How can a small protein grip a surface where greasy side chains, polar strand backbone and charged helices lie side by side? Any polar group it covers gives up water and needs a new partner. That is the problem a GGDEF domain-containing protein from Pseudoclavibacter poses for an 87-residue minibinder.

Target: MLFDKHPAAAVIGVDASAAQTRRQLAWRLDSAIETAIELSSRLPKLHHLIVVLDNHALPSRLVLRCADQAAHRIHEQVAREHGDYVVVTFLAVTDAVDPTMLAERLHDRIVQAPASDVATALSWDEVEHGSIAQAAINDYL

Starting binder: MKLSIPEDSILSKLAKKMKPDHLKLIPFHLKDGNVIVGEFDKPMNINGKEIKVPKKLYKLDPKDSKLKEVEIKSIKYEDGIIHIEVK

Backbone model:
Amino acid sequence: MLFDKHPAAAVIGVDASAAQTRRQLAWRLDSAIETAIELSSRLPKLHHLIVVLDNHALPSRLVLRCADQAAHRIHEQVAREHGDYVVVTFLAVTDAVDPTMLAERLHDRIVQAPASDVATALSWDEVEHGSIAQAAINDYL
Amino acid sequence: MKLSIPEDSILSKLAKKMKPDHLKLIPFHLKDGNVIVGEFDKPMNINGKEIKVPKKLYKLDPKDSKLKEVEIKSIKYEDGIIHIEVK
Repeated sequence: MLFDKHPAAAVIGVDASAAQTRRQLAWRLDSAIETAIELSSRLPKLHHLIVVLDNHALPSRLVLRCADQAAHRIHEQVAREHGDYVVVTFLAVTDAVDPTMLAERLHDRIVQAPASDVATALSWDEVEHGSIAQAAINDYL
Repeated sequence: MKLSIPEDSILSKLAKKMKPDHLKLIPFHLKDGNVIVGEFDKPMNINGKEIKVPKKLYKLDPKDSKLKEVEIKSIKYEDGIIHIEVK
């Protein structure tokens, strides 16, 4: 089922809500990175990989810094190992986020053509009133 | 192995909102270092309530870093929690 279809986008949920330290977050992110790379090796038409990261126990700046490093690692390793171009987006969320609006923002991202070699990490606050694409542009500059 | 997935978590709520044909939500359970990847697109009716449960679950094998399908033995829903027993 998962590996018999060739989707252009994959959304991965990472439950890091129990992570209380940077090390505990890093451990979950390392597992997510390994899984994302394995998924991309099995999904040859993949253009978008979005990781929805659930954590609010740690400071947002720390979470985003770790997620940004994870996004770059996935993007670079997929390019190196498979020669593929995959846009990697981490989106940090909490259980206070409106799930209907979250799904809308993800769908809008998924249908976009890959615009550039982008690996980014965004907070929900950066996306809530606009789009993932605009937030990624703003975060770049 | 037994998994407990709160129905009211943001990842569970997101899985209910996403279209099954265009997008796969693959939630992880990373509490003890195990990675379990699932597709939350199978509806089930339990006591007149429709819930979305995993259709398939995969675990990342640490020996070769490959996703291996795990067998779902049972799924139960109890007081807002989805209980999944796997082999």

Every structure and binding verdict here comes from computation, not measurement. Each mutant is made from the parent, the best design so far, and all substitutions are in the binder.

What does K13M/K19L/K31D do? Binder Lys13, in the first helix, rests on target Pro99; in the binder's loops, Lys19 grazes target His107 and Lys31 has no steady partner.

The mutant is a much poorer predicted binder, with no reliable pose. Removing three positive charges and adding a negative one may matter, but the contacts cannot say.

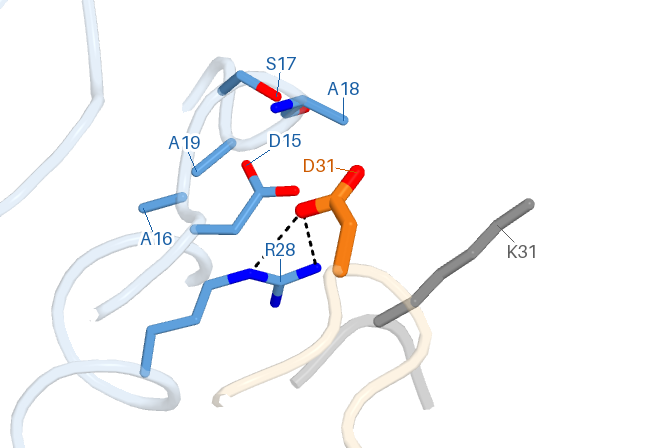
K31D near target Asp15 and Arg28, with the old side chain gray, the new one orange and target residues blue. The close-ups each come from a single predicted structure, whose polar contacts are dashed; the text follows the consensus of the predictions, so the two can differ.

How does K13V/L25S/Y58L/L60H fare? Binder Lys13 meets target Pro99, while on the binder's strands Leu25 skims target Val11 to Gly13, Tyr58 covers target Leu2 and Phe3, and Leu60 touches target Glu34.

It is a far poorer predicted binder and cannot be placed with confidence. Thinning several nonpolar contacts at once is a plausible cause.

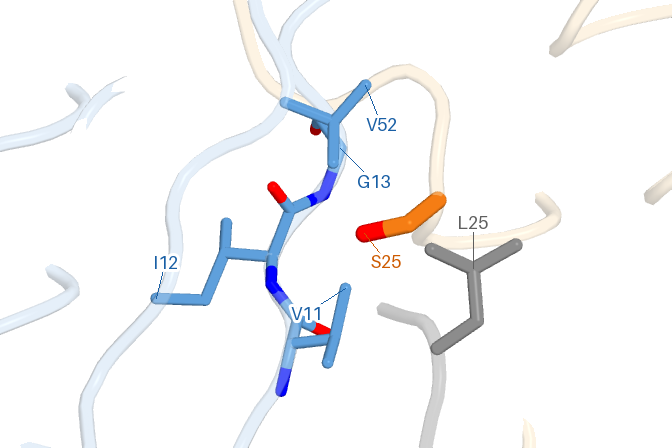
L25S, laid onto the parent's pose, beside target Val11, Ile12 and Gly13.

What follows from I10W/L60Q/S65K? Binder Ile10, on the helix, nestles among target residues including Val93, Val97, Pro99 and Leu102. Binder Leu60 and Ser65 both touch target Glu34.

The result is a poorer predicted binder. Trp10 hydrogen-bonds to target Asp54 but leaves Thr94, Val97 and Pro99. Gln60 hydrogen-bonds to target Thr35, and Lys65 lies against target Glu34. The large indole may fit this pocket badly, though its effect is not isolated.

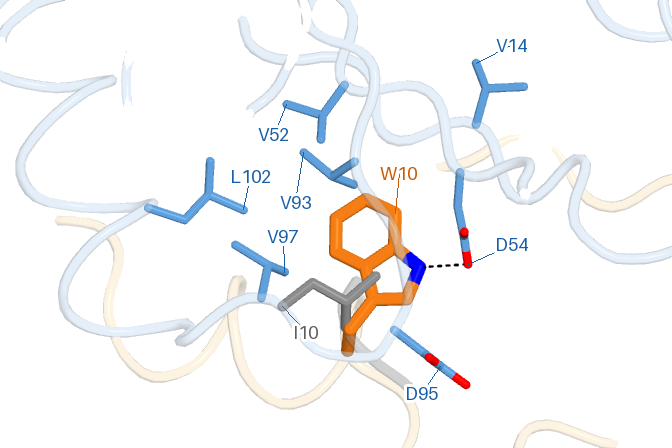
I10W among target Val52, Asp54, Val93 and Leu102.

What is the effect of F28L/L30T/K63V/L67K? Of these binder residues only Leu67 has steady contacts, lying against target Phe3 and Glu38 and bonding to the latter through its backbone.

This is a much poorer predicted binder, lacking a dependable pose. Lysine may suit the aromatic neighbor poorly, or the substitutions at 28 and 30 may unsettle the binder's second strand.

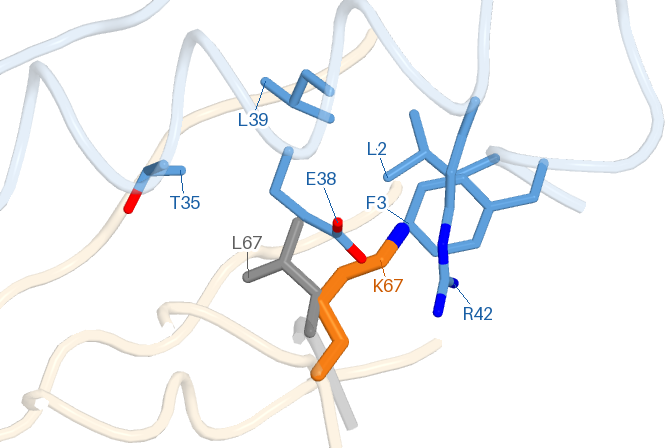
L67K, laid onto the parent's pose, near target Phe3, Glu38 and Arg42.

What about I46L/K52F/S65K? Binder strand residues Ile46 and Lys52 make no steady target contact, and Ser65 touches target Glu34.

The mutant is a far better predicted binder and becomes the parent. Lys65 forms a salt bridge with target Glu34, while Leu46 and Phe52 stay off the interface. Binder Leu23 gains a backbone hydrogen bond to target Ala9, and binder Pro27 and Val35 reach target Ile12 and Trp27 respectively. The charge pair probably helps, but S65K also appeared in a losing mutant, without the bridge, so its companions may matter.

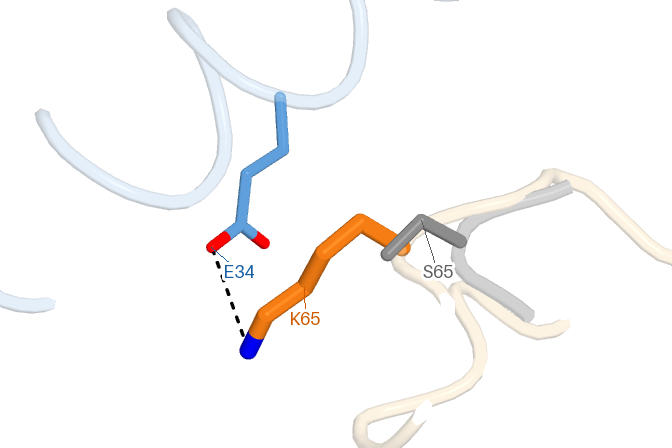
S65K beside target Glu34.

What does H29I do alone? Binder His29, on the second strand, lies against target Trp27, Arg28 and Ser31 and hydrogen-bonds to that serine.

It gives a much poorer predicted binder. Ile29 keeps all three neighbors, but its side chain cannot hydrogen-bond, and the backbone link from binder Leu23 to target Ala9 also disappears. This spot seems to need histidine's polarity or flat shape.

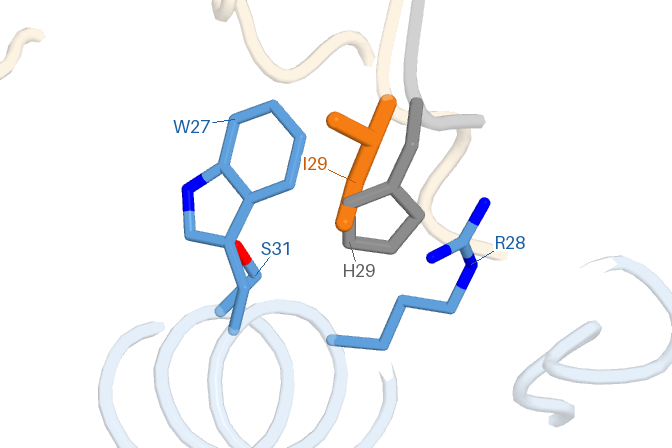
H29I against target Trp27, Arg28 and Ser31.

How does D21S/L23F/K65L compare? Binder Asp21 grazes target Pro7. Binder Leu23 pairs its backbone with target Ala9 and Val11 and touches Ala10 and Leu39, and binder Lys65 bridges to target Glu34.

It is a far poorer predicted binder. Ser21 changes little, but Phe23 loses target Ala9 and Ala10, and Leu65 meets the glutamate with no charge to offer. Disturbed strand pairing and the missing bridge could both contribute.

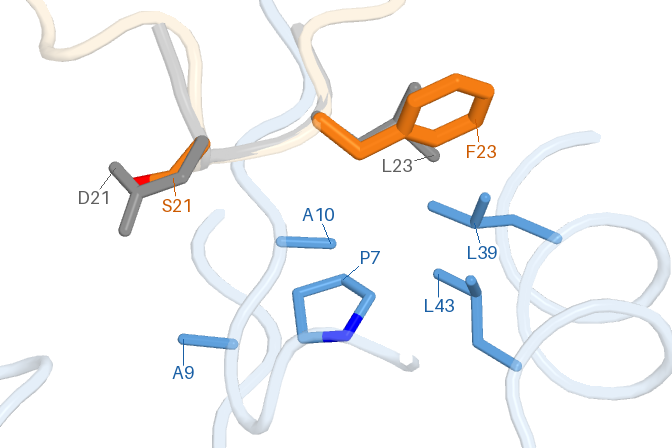
D21S/L23F near target Pro7, Ala9, Ala10 and Leu39.

What happens with L23I/H29K/L60K/D64K? Binder Leu23 pairs with the target strand, His29 bonds to target Ser31, Leu60 touches target Ser31 and Glu34, and Asp64 has no steady partner.

A much poorer predicted binder results. Ile23 loses its bond to target Ala9, and Lys29 keeps only target Trp27. Lys60 touches target Glu34, but binder Lys65 loses its bridge there. Extra positive charge apparently cannot replace well-placed bonds.

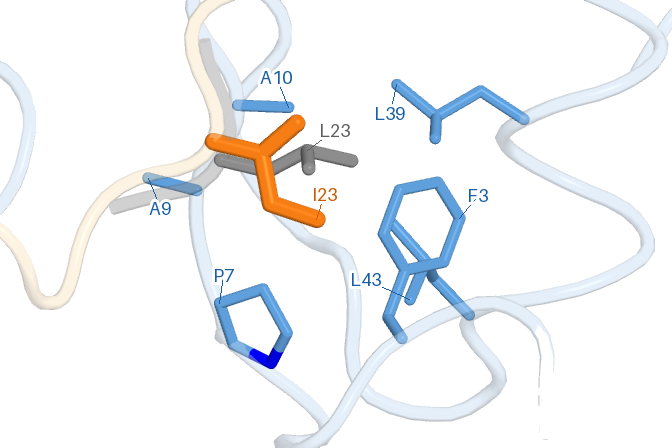
L23I among target Pro7, Ala9, Leu39 and Leu43.

What does L14F change? Binder Leu14, on the helix, sits against target Val52, Leu102, Ala103 and Leu106.

The mutant is about as good a predicted binder, and the parent stays. Phe14 gives up target Ala103 and picks up Val11 and Pro99, suggesting an even trade on an accommodating nonpolar patch.

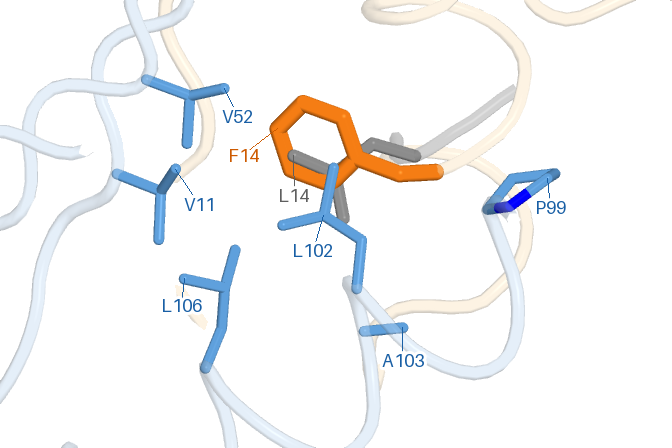
L14F against target Val11, Val52, Leu102 and Leu106.

And L14V/I26Y/P27N? Binder Leu14 occupies that same patch; on the second strand, Ile26 touches target Gly13, and Pro27 target Ile12 and Val14.

This too is a comparable predicted binder and is not kept. Val14 loses target Val52 and Leu106, Tyr26 extends to target Val14 and Asp15, and Asn27 hydrogen-bonds to target Gly13, Ser31 and Thr35. Gains along the strand may offset a smaller helix side chain.

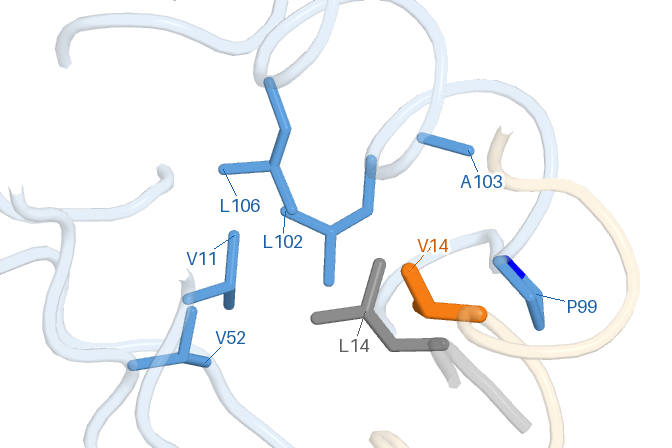
L14V near target Pro99, Leu102 and Ala103.

What comes of H22I? Binder His22, in a loop, leans on target Ile110.

It makes a better predicted binder and is carried forward. Ile22 touches target Ala10 as well as Ile110, and the backbone of binder Lys19 gains a hydrogen bond to target His107. A hydrocarbon probably matches those two nonpolar neighbors better than imidazole does.

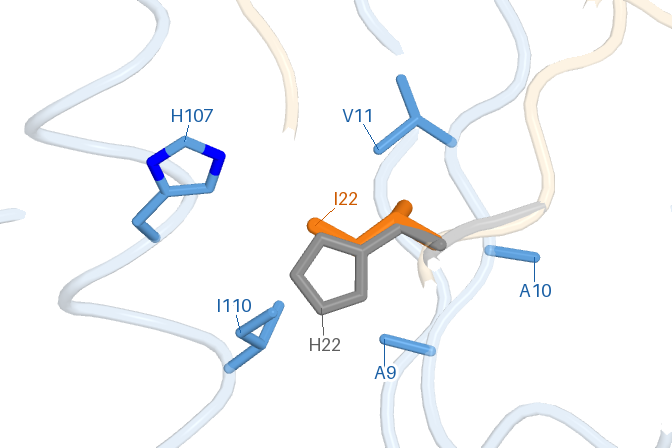
H22I near target Ala10, His107 and Ile110.

How does I22S/L23I/K66S/L67K fare? Binder Ile22 touches target Ala10 and Ile110, and Leu23 meets target Phe3, Pro7, Ala10 and Leu39. Binder Lys66 and Leu67 lie on target Glu38, the leucine also on target Leu2.

The mutant is a far poorer predicted binder. Ser22 touches only target Ala9, Ile23 keeps its backbone bonds but packs against just target Pro7 and Leu43, and Ser66 loses contact. Lys67 bridges to target Glu38 but sits near target Arg42. Lost packing and charge repulsion likely outweigh the bridge.

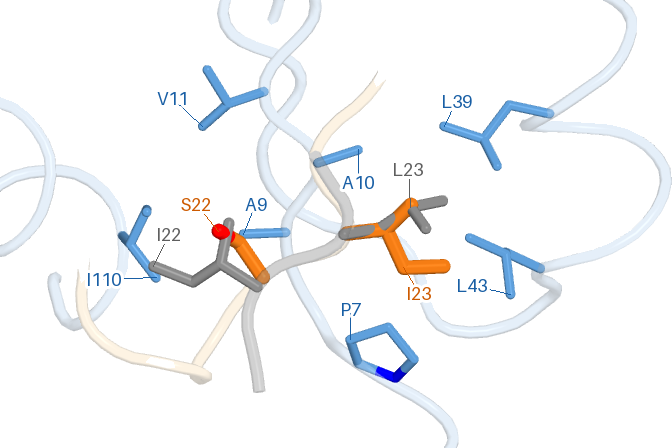
I22S/L23I near target Pro7, Ala9, Leu43 and Ile110.

What does M18G/L25V/L67S do? Binder Met18 covers target Val11 and Leu106, Leu25 pairs with the target strand and touches target Leu39, and Leu67 holds target Leu2 and Glu38.

This is a much poorer predicted binder, and its pose shifts. Gly18 has no steady contact, Val25 stays paired but trades target Leu39 for Ile12, and Ser67 releases target Glu38. Binder Ile10 slides partly out of its pocket, so the larger side chains may have held the binder in position.

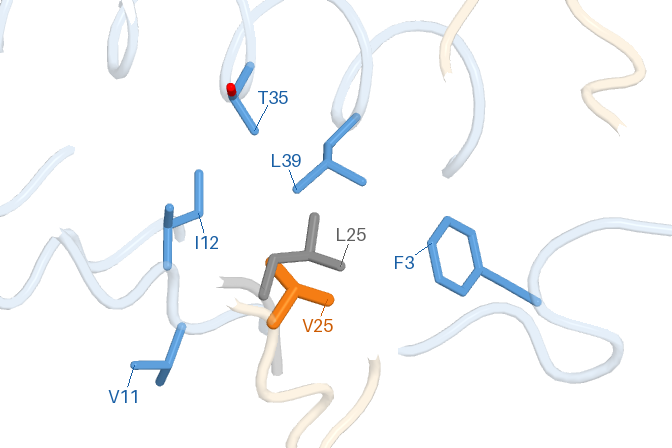
L25V near target Val11, Ile12 and Leu39.

What follows from K24Y/P43I/N45K/V70A? Binder Lys24, on the second strand, just brushes target Val11; the other three have no steady target contact.

The mutant is a better predicted binder and becomes the parent. Tyr24 settles on target Val11, and the backbone of binder Ile10 bonds to target Asp95, although a few nonpolar contacts lapse elsewhere. A ring covering valine is a plausible gain, but the other substitutions, still off the interface, may contribute.

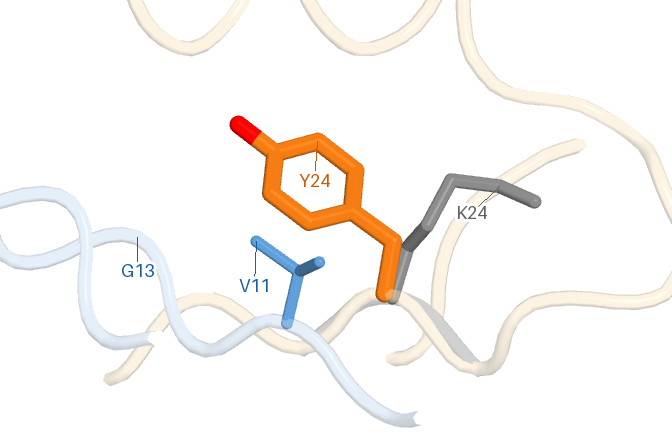
K24Y beside target Val11 and Gly13.

How does Y58I/L67R/E69D compare? Binder Tyr58 covers target Leu2 and Phe3 and bonds to that leucine's backbone. Binder Leu67 holds target Glu38, and Glu69 has no steady partner.

It is a far poorer predicted binder. Ile58 keeps the packing without the hydrogen bond, and Arg67 leaves the glutamate to skim the target's N-terminus. Bonds to target Ala9 and Ser31 also vanish, suggesting that the disturbance spreads.

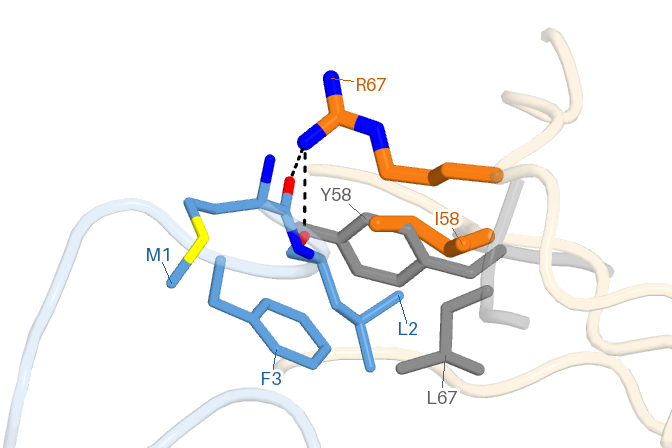
Y58I/L67R near target Met1, Leu2 and Phe3, with the parent laid onto the new pose.

What about K19E/Y24I/H29E/Y58I? These binder residues engage, in order, target His107, Val11, the helix around Ser31, and Leu2 with Phe3.

The outcome is a much poorer predicted binder. Glu19, Glu29 and Ile58 lose those partners. Ile24 makes the contacts with target Val11, Gly13 and Leu39 that binder Leu25 made, which suggests that the strand slips by one residue.

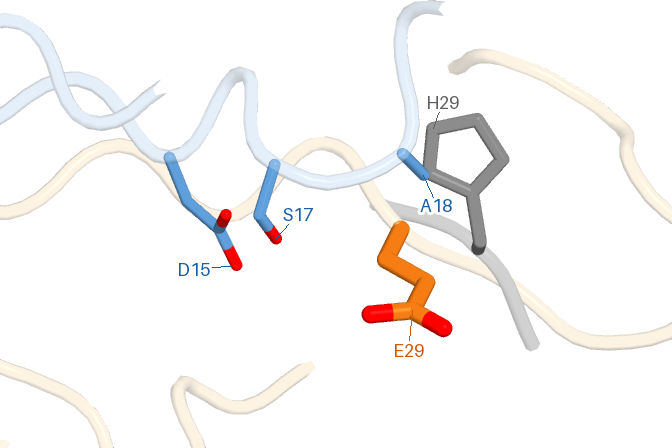
H29E near target Asp15, Ser17 and Ala18, with the parent laid onto the new pose.

The best design is therefore H22I/K24Y/P43I/N45K/I46L/K52F/S65K/V70A, a far better predicted binder than the start, with a confidently modelled interface.

Final binder: MKLSIPEDSILSKLAKKMKPDILYLIPFHLKDGNVIVGEFDKIMKLNGKEIFVPKKLYKLDPKDKKLKEAEIKSIKYEDGIIHIEVK

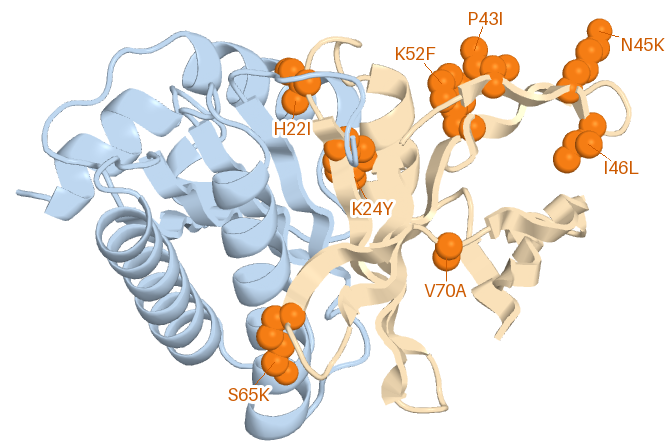
The final complex, with the target pale blue, the binder pale orange and side chains that differ from the start as orange spheres.

What does this target want? The predictions favor a binder strand paired with target Ala9, Val11 and Gly13, carrying leucines at 23 and 25 alongside nonpolar Ile22 and aromatic Tyr24. They also favor a greasy helix face of binder Ile10, Leu11 and Leu14, followed by Met18, with some latitude in size at 14.

Around this core they favor specific polar partners: binder His29 for target Ser31, binder Lys65 for target Glu34, binder Tyr58 for the target Leu2 backbone, and the backbone of binder Leu67 for target Glu38. They disfavor isoleucine at binder position 29 and, judging only from combined substitutions, tryptophan at 10, aromatic or beta-branched residues at 23, smaller side chains at 18 and 25, and positive charge at 67.